The target was adenosylmethionine decarboxylase.

Target sequence: MNVMPANPILDSNTFGMEVVLDLYDCNPETIRSKEKLQEYTRELCQVIEMTPYGAPFAERFGLNEAKTAGYSIVQLIETSSITGHFSEEWNSAYINIFSCREFDPEQAAEFSKNFFEANRVETTLHVRK

Starting minibinder sequence: SLSLSEMIEILREMLAELERMAEEEAESDNESNKFEIFALRLFVESRLREAEEIEASGEEGSEEGEEFKAELEKLLAALEKAIAAAESQ

Here is the predicted structure of the unmutated complex.
Amino acid sequence: MNVMPANPILDSNTFGMEVVLDLYDCNPETIRSKEKLQEYTRELCQVIEMTPYGAPFAERFGLNEAKTAGYSIVQLIETSSITGHFSEEWNSAYINIFSCREFDPEQAAEFSKNFFEANRVETTLHVRK
Amino acid sequence: SLSLSEMIEILREMLAELERMAEEEAESDNESNKFEIFALRLFVESRLREAEEIEASGEEGSEEGEEFKAELEKLLAALEKAIAAAESQ
Repeated sequence: MNVMPANPILDSNTFGMEVVLDLYDCNPETIRSKEKLQEYTRELCQVIEMTPYGAPFAERFGLNEAKTAGYSIVQLIETSSITGHFSEEWNSAYINIFSCREFDPEQAAEFSKNFFEANRVETTLHVRK
Repeated sequence: SLSLSEMIEILREMLAELERMAEEEAESDNESNKFEIFALRLFVESRLREAEEIEASGEEGSEEGEEFKAELEKLLAALEKAIAAAESQ
């Protein structure tokens, strides 16, 4: 597991943390459904215990190239953000979760892997100063 | 509190910053950060377009316009933090 050591991740000298999730071999129907991506975004907020601010944004872009064509998501939270892009050609997802409050990276990764039925998730943690 | 036109200018500045960040990341191997910047650009463009439509229609003083302004002002603070986080990659 490629995550940071256990608690605490953040202290009074850190601005926040960002977890990058790269998901592979995702369910192609799920990553092409606006409604499913909005559902994912809302449920991810519950998993990381953060209250979403505004409705989940999900729109397709990158349509001029097959590699980049797919949905992007954005969900802002008072102290946090979730962004993501989903490649329809590669059936892959690239998700960034930034927060000024601590959350469990392993829990976020496992939830995301299960939601998209991906066969692999790669997790990278960045602590921001 | 901010006026709608002030918020539009802030959104335009945010979009310009995201465009600069995208240019800096064009040669990067960090695909995840490139996608994050693209998603934020699309979101800011969407918010800017809606704000400009409300301003052009003259509806910023209506109940719906006031709710939009209040919501947008809160979103600007969250957006500023999200952009800063993406830039520090």

All structures and effects on binding were computed rather than measured.

The first candidate carried Ala39Ile in helix 2 of the binder, where alanine rested against Thr83 of the target. Introduced into the binder, the edit gave a predicted affinity that was severely compromised. Isoleucine also reached target Gly84, but binder Glu36 and Leu40 lost their packing against Thr83, suggesting that the branched side chain wedged the helix away from the sheet. Alanine was retained.

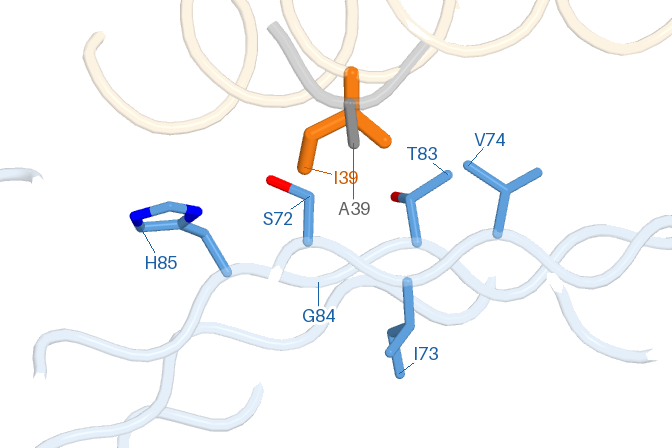
Ala39Ile, with the old side chain in gray, the new one in orange, and target residues including Thr83 and Gly84 in blue. These views use one predicted model apiece and draw its polar contacts as dashes; only those that persist from model to model count as bonds in the text.

Leu42Ala shortened a helix 2 side chain that lay against target Phe57 and Phe61. In the predictions, the edit appeared to be neutral, and it was not adopted. Alanine still met both rings, while binder Phe38 gained contact with target Gly62 and His85, which may have offset the lost bulk.

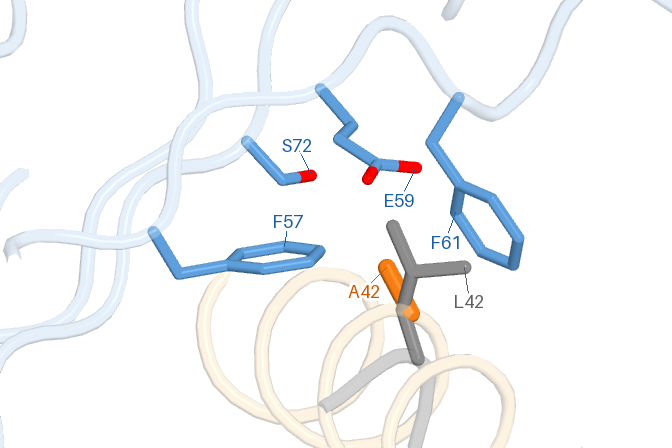
Leu42Ala beside target Phe57, Glu59, Phe61 and Ser72.

In helix 3, Lys74Phe replaced a lysine that only grazed target Tyr53. The computed effect on affinity was strongly detrimental, and lysine stayed. Phenylalanine made fuller contact with the tyrosine, so the contacts did not explain the loss.

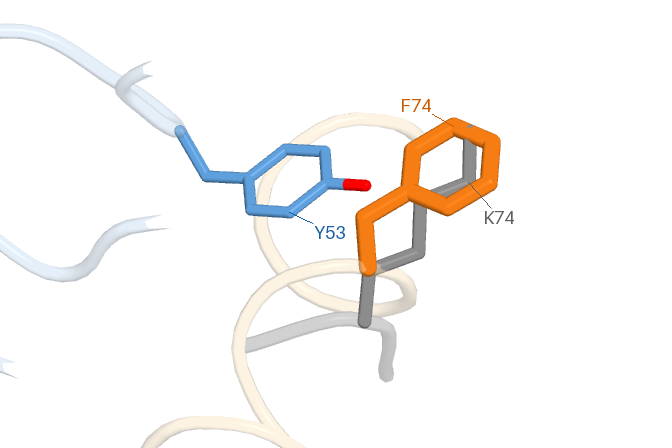
Lys74Phe beside target Tyr53.

Ser32Ala removed the hydroxyl from a helix 2 residue touching target Val20. Predicted binding stayed essentially put, and serine was kept. Alanine preserved the contact, implying that the hydroxyl contributed little in this setting.

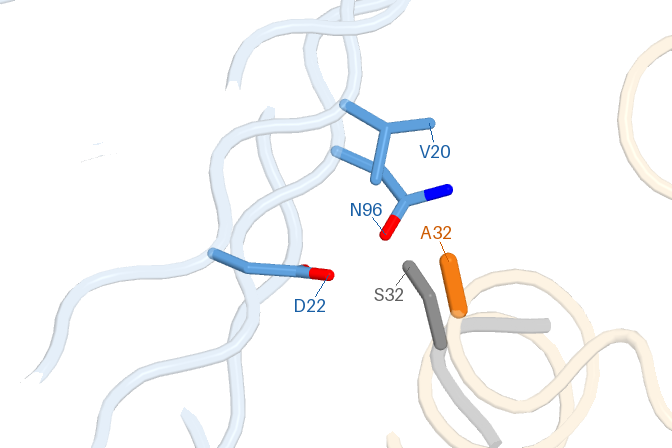
Ser32Ala with target Val20, Asp22 and Asn96.

Ala82Trp altered a helix 3 residue lying at the edge of contact with target Leu76 and Ser81. The edit left the modelled affinity greatly reduced and was discarded. The candidate could not be placed reliably on the target, possibly because there was no room for an indole ring between helix and sheet.

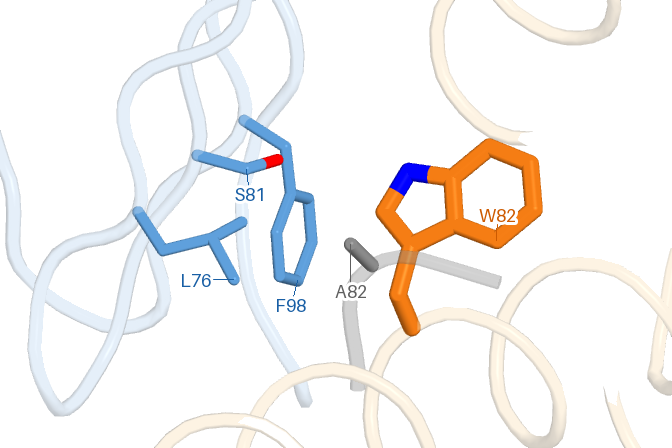
Ala82Trp laid onto the earlier design's pose, with target Leu76, Ser81 and Phe98.

The next candidate combined Glu31Ile and Phe38Gln in helix 2, where the glutamate had brushed target Lys67 and the phenylalanine had leaned on target Phe61. Together, the edits were predicted to boost binding greatly, and the candidate became the running best. Ile31 made only marginal contact with target Tyr94. Gln38 kept the Phe61 contact and hydrogen-bonded to target His85, while binder Ser32 gained a hydrogen bond to target Asp22. An amide may have suited this partly polar site better than a large ring, or removing the charge at position 31 may have helped, but neither edit was tested alone.

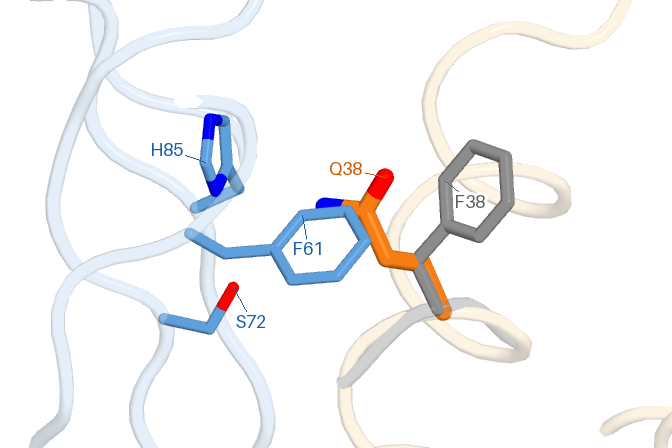
Phe38Gln with target Phe61, Ser72 and His85.

Phe35Ser and Leu75Ala then trimmed a side chain on each contacting helix. Binder Phe35 had covered target His85 and Tyr94, and binder Leu75 had met target Tyr53 and Leu76. The expected effect on affinity was detrimental, so neither edit was kept. Ser35 scarcely reached its two neighbours, Ala75 merely skimmed Leu76, and the backbone of binder Ser88 lost a hydrogen bond to target Arg128. Reduced hydrophobic burial was the likely cost, although it could not be apportioned between the sites.

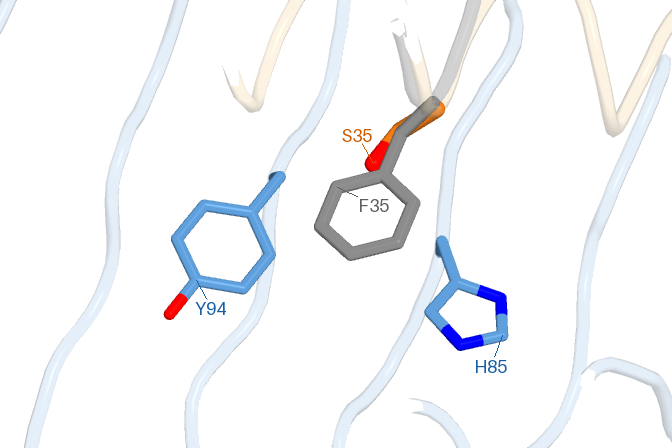
Phe35Ser with target His85 and Tyr94.

Phe43Ile changed the helix 2 residue seated on the target's hydrophobic patch of Phe57, Val74 and Leu76. Predicted binding went down sharply, and phenylalanine remained. No dependable bound arrangement emerged, suggesting that a shorter, β-branched side chain could not span the patch as the ring had.

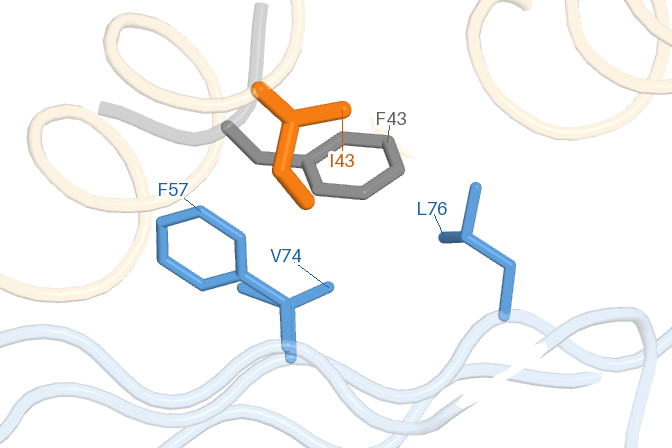
Phe43Ile with target Phe57, Val74 and Leu76.

Leu75Gln placed an amide in helix 3 where leucine had contacted target Tyr53 and Leu76. Introduced into the running best, it gave an improved predicted affinity and was carried forward. Glutamine retained both contacts and added a hydrogen bond to the Tyr53 backbone. Elsewhere, binder Glu71 settled against target Gly54, and binder Ser88 lost its backbone bond to target Arg128. The gain plausibly came from a side chain long enough to pack while its tip satisfied a main-chain polar group.

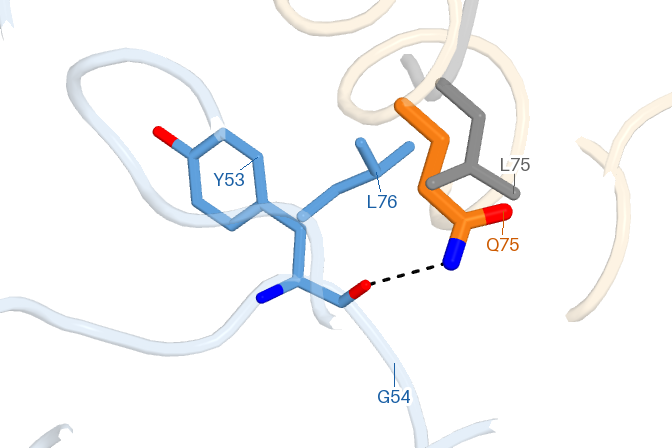
Leu75Gln with target Tyr53, Gly54 and Leu76.

One helical turn along, Leu79Tyr enlarged another binder residue resting on target Leu76. In the calculations, the edit appeared to compromise binding severely, and it was dropped. Tyrosine found no additional partner, and binder Glu71 left target Gly54, although binder Glu36 gained a hydrogen bond to target Asn96. The larger ring may have disturbed the seating of helix 3.

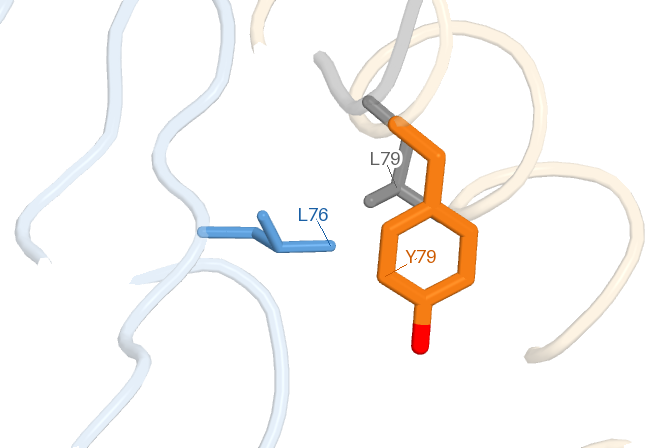
Leu79Tyr beside target Leu76.

Gln75Phe exchanged the glutamine that touched target Tyr53 and Leu76 and bonded to the Tyr53 backbone. Its modelled effect on affinity was unfavourable, and glutamine was retained. Phenylalanine lay against both residues but could not form the hydrogen bond, and binder Glu71 again lost its packing with target Gly54. This supported the inference that the polar tip mattered more here than added hydrophobic surface.

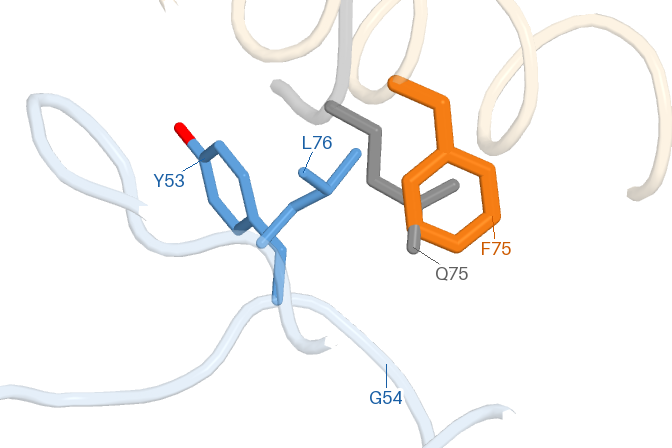
Gln75Phe with target Tyr53, Gly54 and Leu76.

Glu71Lys and Ala82Lys introduced two positive charges into helix 3, where the glutamate had sat against target Gly54 and the alanine had just reached target Ser81. Computed binding fell steeply, and the pair was rejected. Lys71 kept only a faint contact with Gly54. Lys82 formed a salt bridge with target Glu18 and lay along target Ser81 and Phe98. Binder Glu36 gained hydrogen bonds to target Thr83 and Asn96, but binder Ala39 lost its packing against Thr83. Crowding at position 82 would fit the earlier tryptophan result, although the charge reversal at position 71 could also have been responsible.

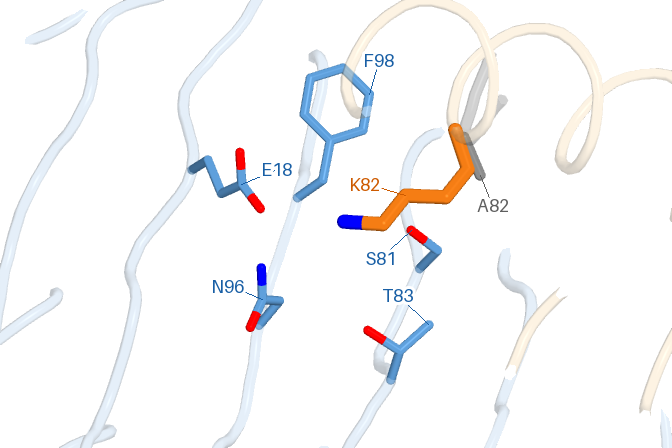
Ala82Lys with target Glu18, Ser81, Thr83, Asn96 and Phe98.

Near the end of helix 3, Ala85Glu replaced an alanine that touched target Phe98. The resulting binder had a predicted affinity that was roughly conserved, and the edit was not taken up. Glutamate kept that contact and formed a salt bridge with target Arg128, but it also approached target Glu18, so attraction and repulsion may have cancelled.

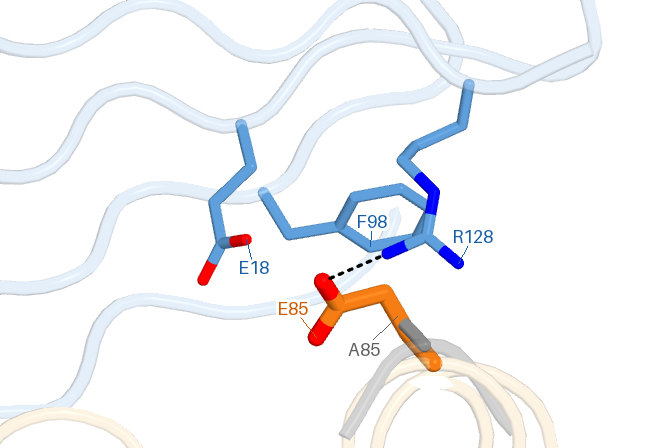
Ala85Glu with target Glu18, Phe98 and Arg128.

Glu71Ile put a hydrophobic side chain in place of the binder glutamate adjoining target Gly54. According to the model, the edit appeared to strengthen binding, and it joined the running best. Isoleucine made only glancing contact with target Tyr53 and Gly54, which did not account for the gain. An uncharged residue may simply have been easier to accommodate at this rim of the interface.

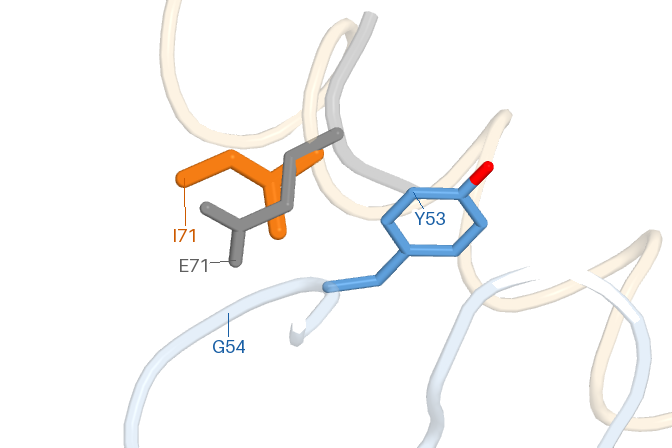
Glu71Ile beside target Tyr53 and Gly54.

Phe43Met was paired with Ala85Ile, altering the ring that covered target Phe57, Val74 and Leu76 and the alanine next to target Phe98. The predicted effect on affinity was detrimental, and both edits were set aside. Methionine reached the same patch, and isoleucine touched target Phe15 as well as Phe98. A flexible chain may have filled the patch less well than a rigid ring, consistent with Phe43Ile, but a cost from Ile85 could not be excluded.

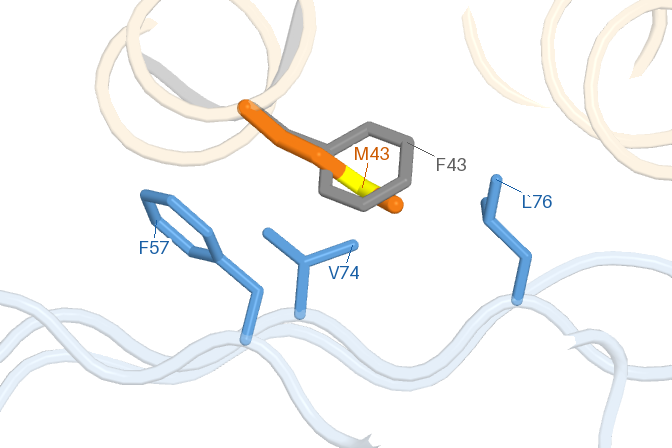
Phe43Met with target Phe57, Val74 and Leu76.

Another candidate carried Ser32Leu and Ala78Ser. In the running best, binder Ser32 made a backbone hydrogen bond to target Asn96, and binder Ala78 abutted target Leu76. Modelled binding went down, leaving the running best unchanged. Leu32 traded the hydrogen bond for contact with target Tyr94, and binder Glu36 lost its packing against Asn96. Ser78 exchanged Leu76 for contact with target Ser80 and a bond to the backbone of target Ile77. Either exchange could have cost more than it returned.

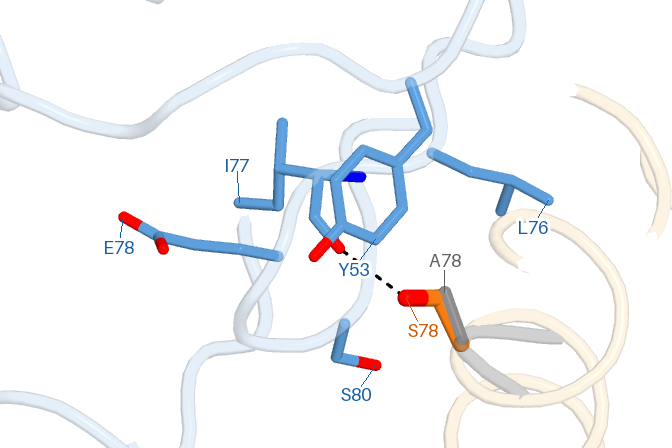
Ala78Ser with target residues including Leu76, Ile77 and Ser80.

Gln38Val revisited a helix 2 residue that still lay against target Phe61 but no longer showed a hydrogen bond to target His85. The edit gave a computed affinity that was about the same, and glutamine stayed. Valine maintained the Phe61 contact. The amide therefore seemed dispensable at this stage, which cautioned against attributing the earlier large gain to its hydrogen bond.

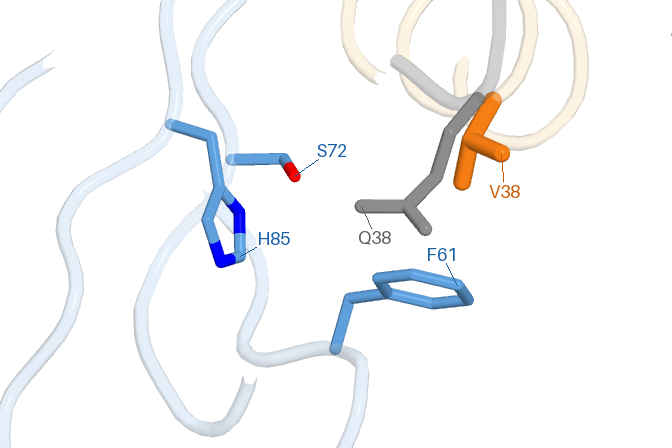
Gln38Val with target Phe61, Ser72 and His85.

Leu40Asn and Ser88Asn replaced a helix 2 leucine resting on target Thr83 and a helix 3 serine in slight contact with target Arg128. In the predictions, the pair appeared to weaken binding and was not retained. Asn40 only skimmed target Val74 and Thr83, while Asn88 had no consistent partner. Loss of nonpolar packing at position 40 was a plausible cause, though it was not isolated.

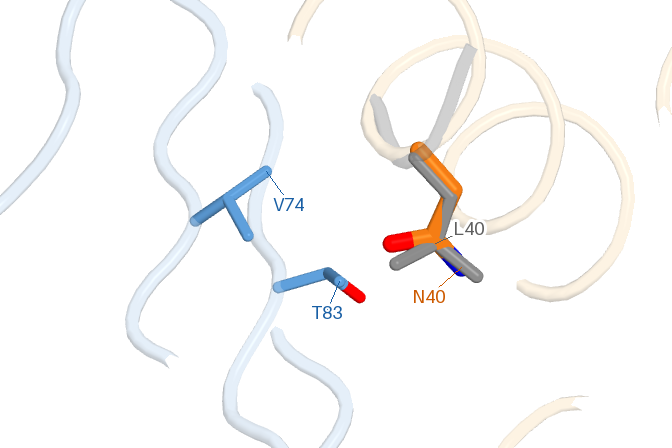
Leu40Asn with target Val74 and Thr83.

Ala78Gln lengthened the helix 3 residue abutting target Leu76. No appreciable effect on affinity was expected from the calculation, and alanine was kept. Glutamine preserved that contact, reached target Tyr53 and Ser80, and bonded to the Ser80 backbone, while binder Ser32 lost its backbone bond to target Asn96. That loss, or the cost of ordering a longer side chain, may have balanced the new contacts.

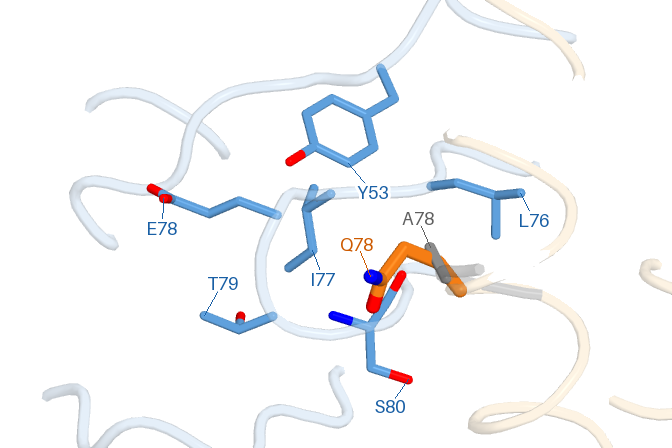
Ala78Gln with target residues including Tyr53, Leu76 and Ser80.

The best design overall carried Glu31Ile, Phe38Gln, Glu71Ile and Leu75Gln. Its interface was modelled with confidence, and its predicted binding was far better than that of the starting design.

Final sequence: SLSLSEMIEILREMLAELERMAEEEAESDNISNKFEIQALRLFVESRLREAEEIEASGEEGSEEGEEFKAILEKQLAALEKAIAAAESQ

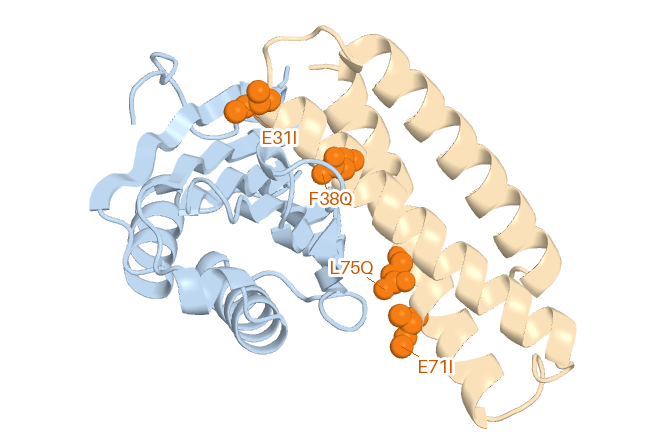
The whole final complex, with the target in pale blue, the binder in pale orange and the side chains that differ from the start as orange spheres.

Taken together, the predictions favoured a binder that laid two helices closely across the target's strands. On helix 2, they favoured an aromatic Phe43 over target Phe57, Val74 and Leu76, and a small Ala39 against target Thr83. Paired edits suggested, less securely, keeping the hydrophobic side chains of binder Phe35 and Leu40. On helix 3, the preferred residues were leucine at position 79 against target Leu76, glutamine at position 75 to combine packing with a bond to the target's Tyr53 backbone, isoleucine rather than glutamate at position 71, and probably a small residue at position 82. Binder Ile31 and Gln38 were favoured as a pair, although valine later served about as well at position 38. Binder positions 32, 42, 78 and 85 each tolerated a single edit without benefit.

The predictions disfavoured added bulk at binder positions 39, 79 and 82, phenylalanine at positions 74 and 75, and loss of the ring at position 43. New salt bridges and extra contacts did not by themselves raise predicted affinity, so the favoured course was to add polar interactions only where the close packing of both helices was preserved.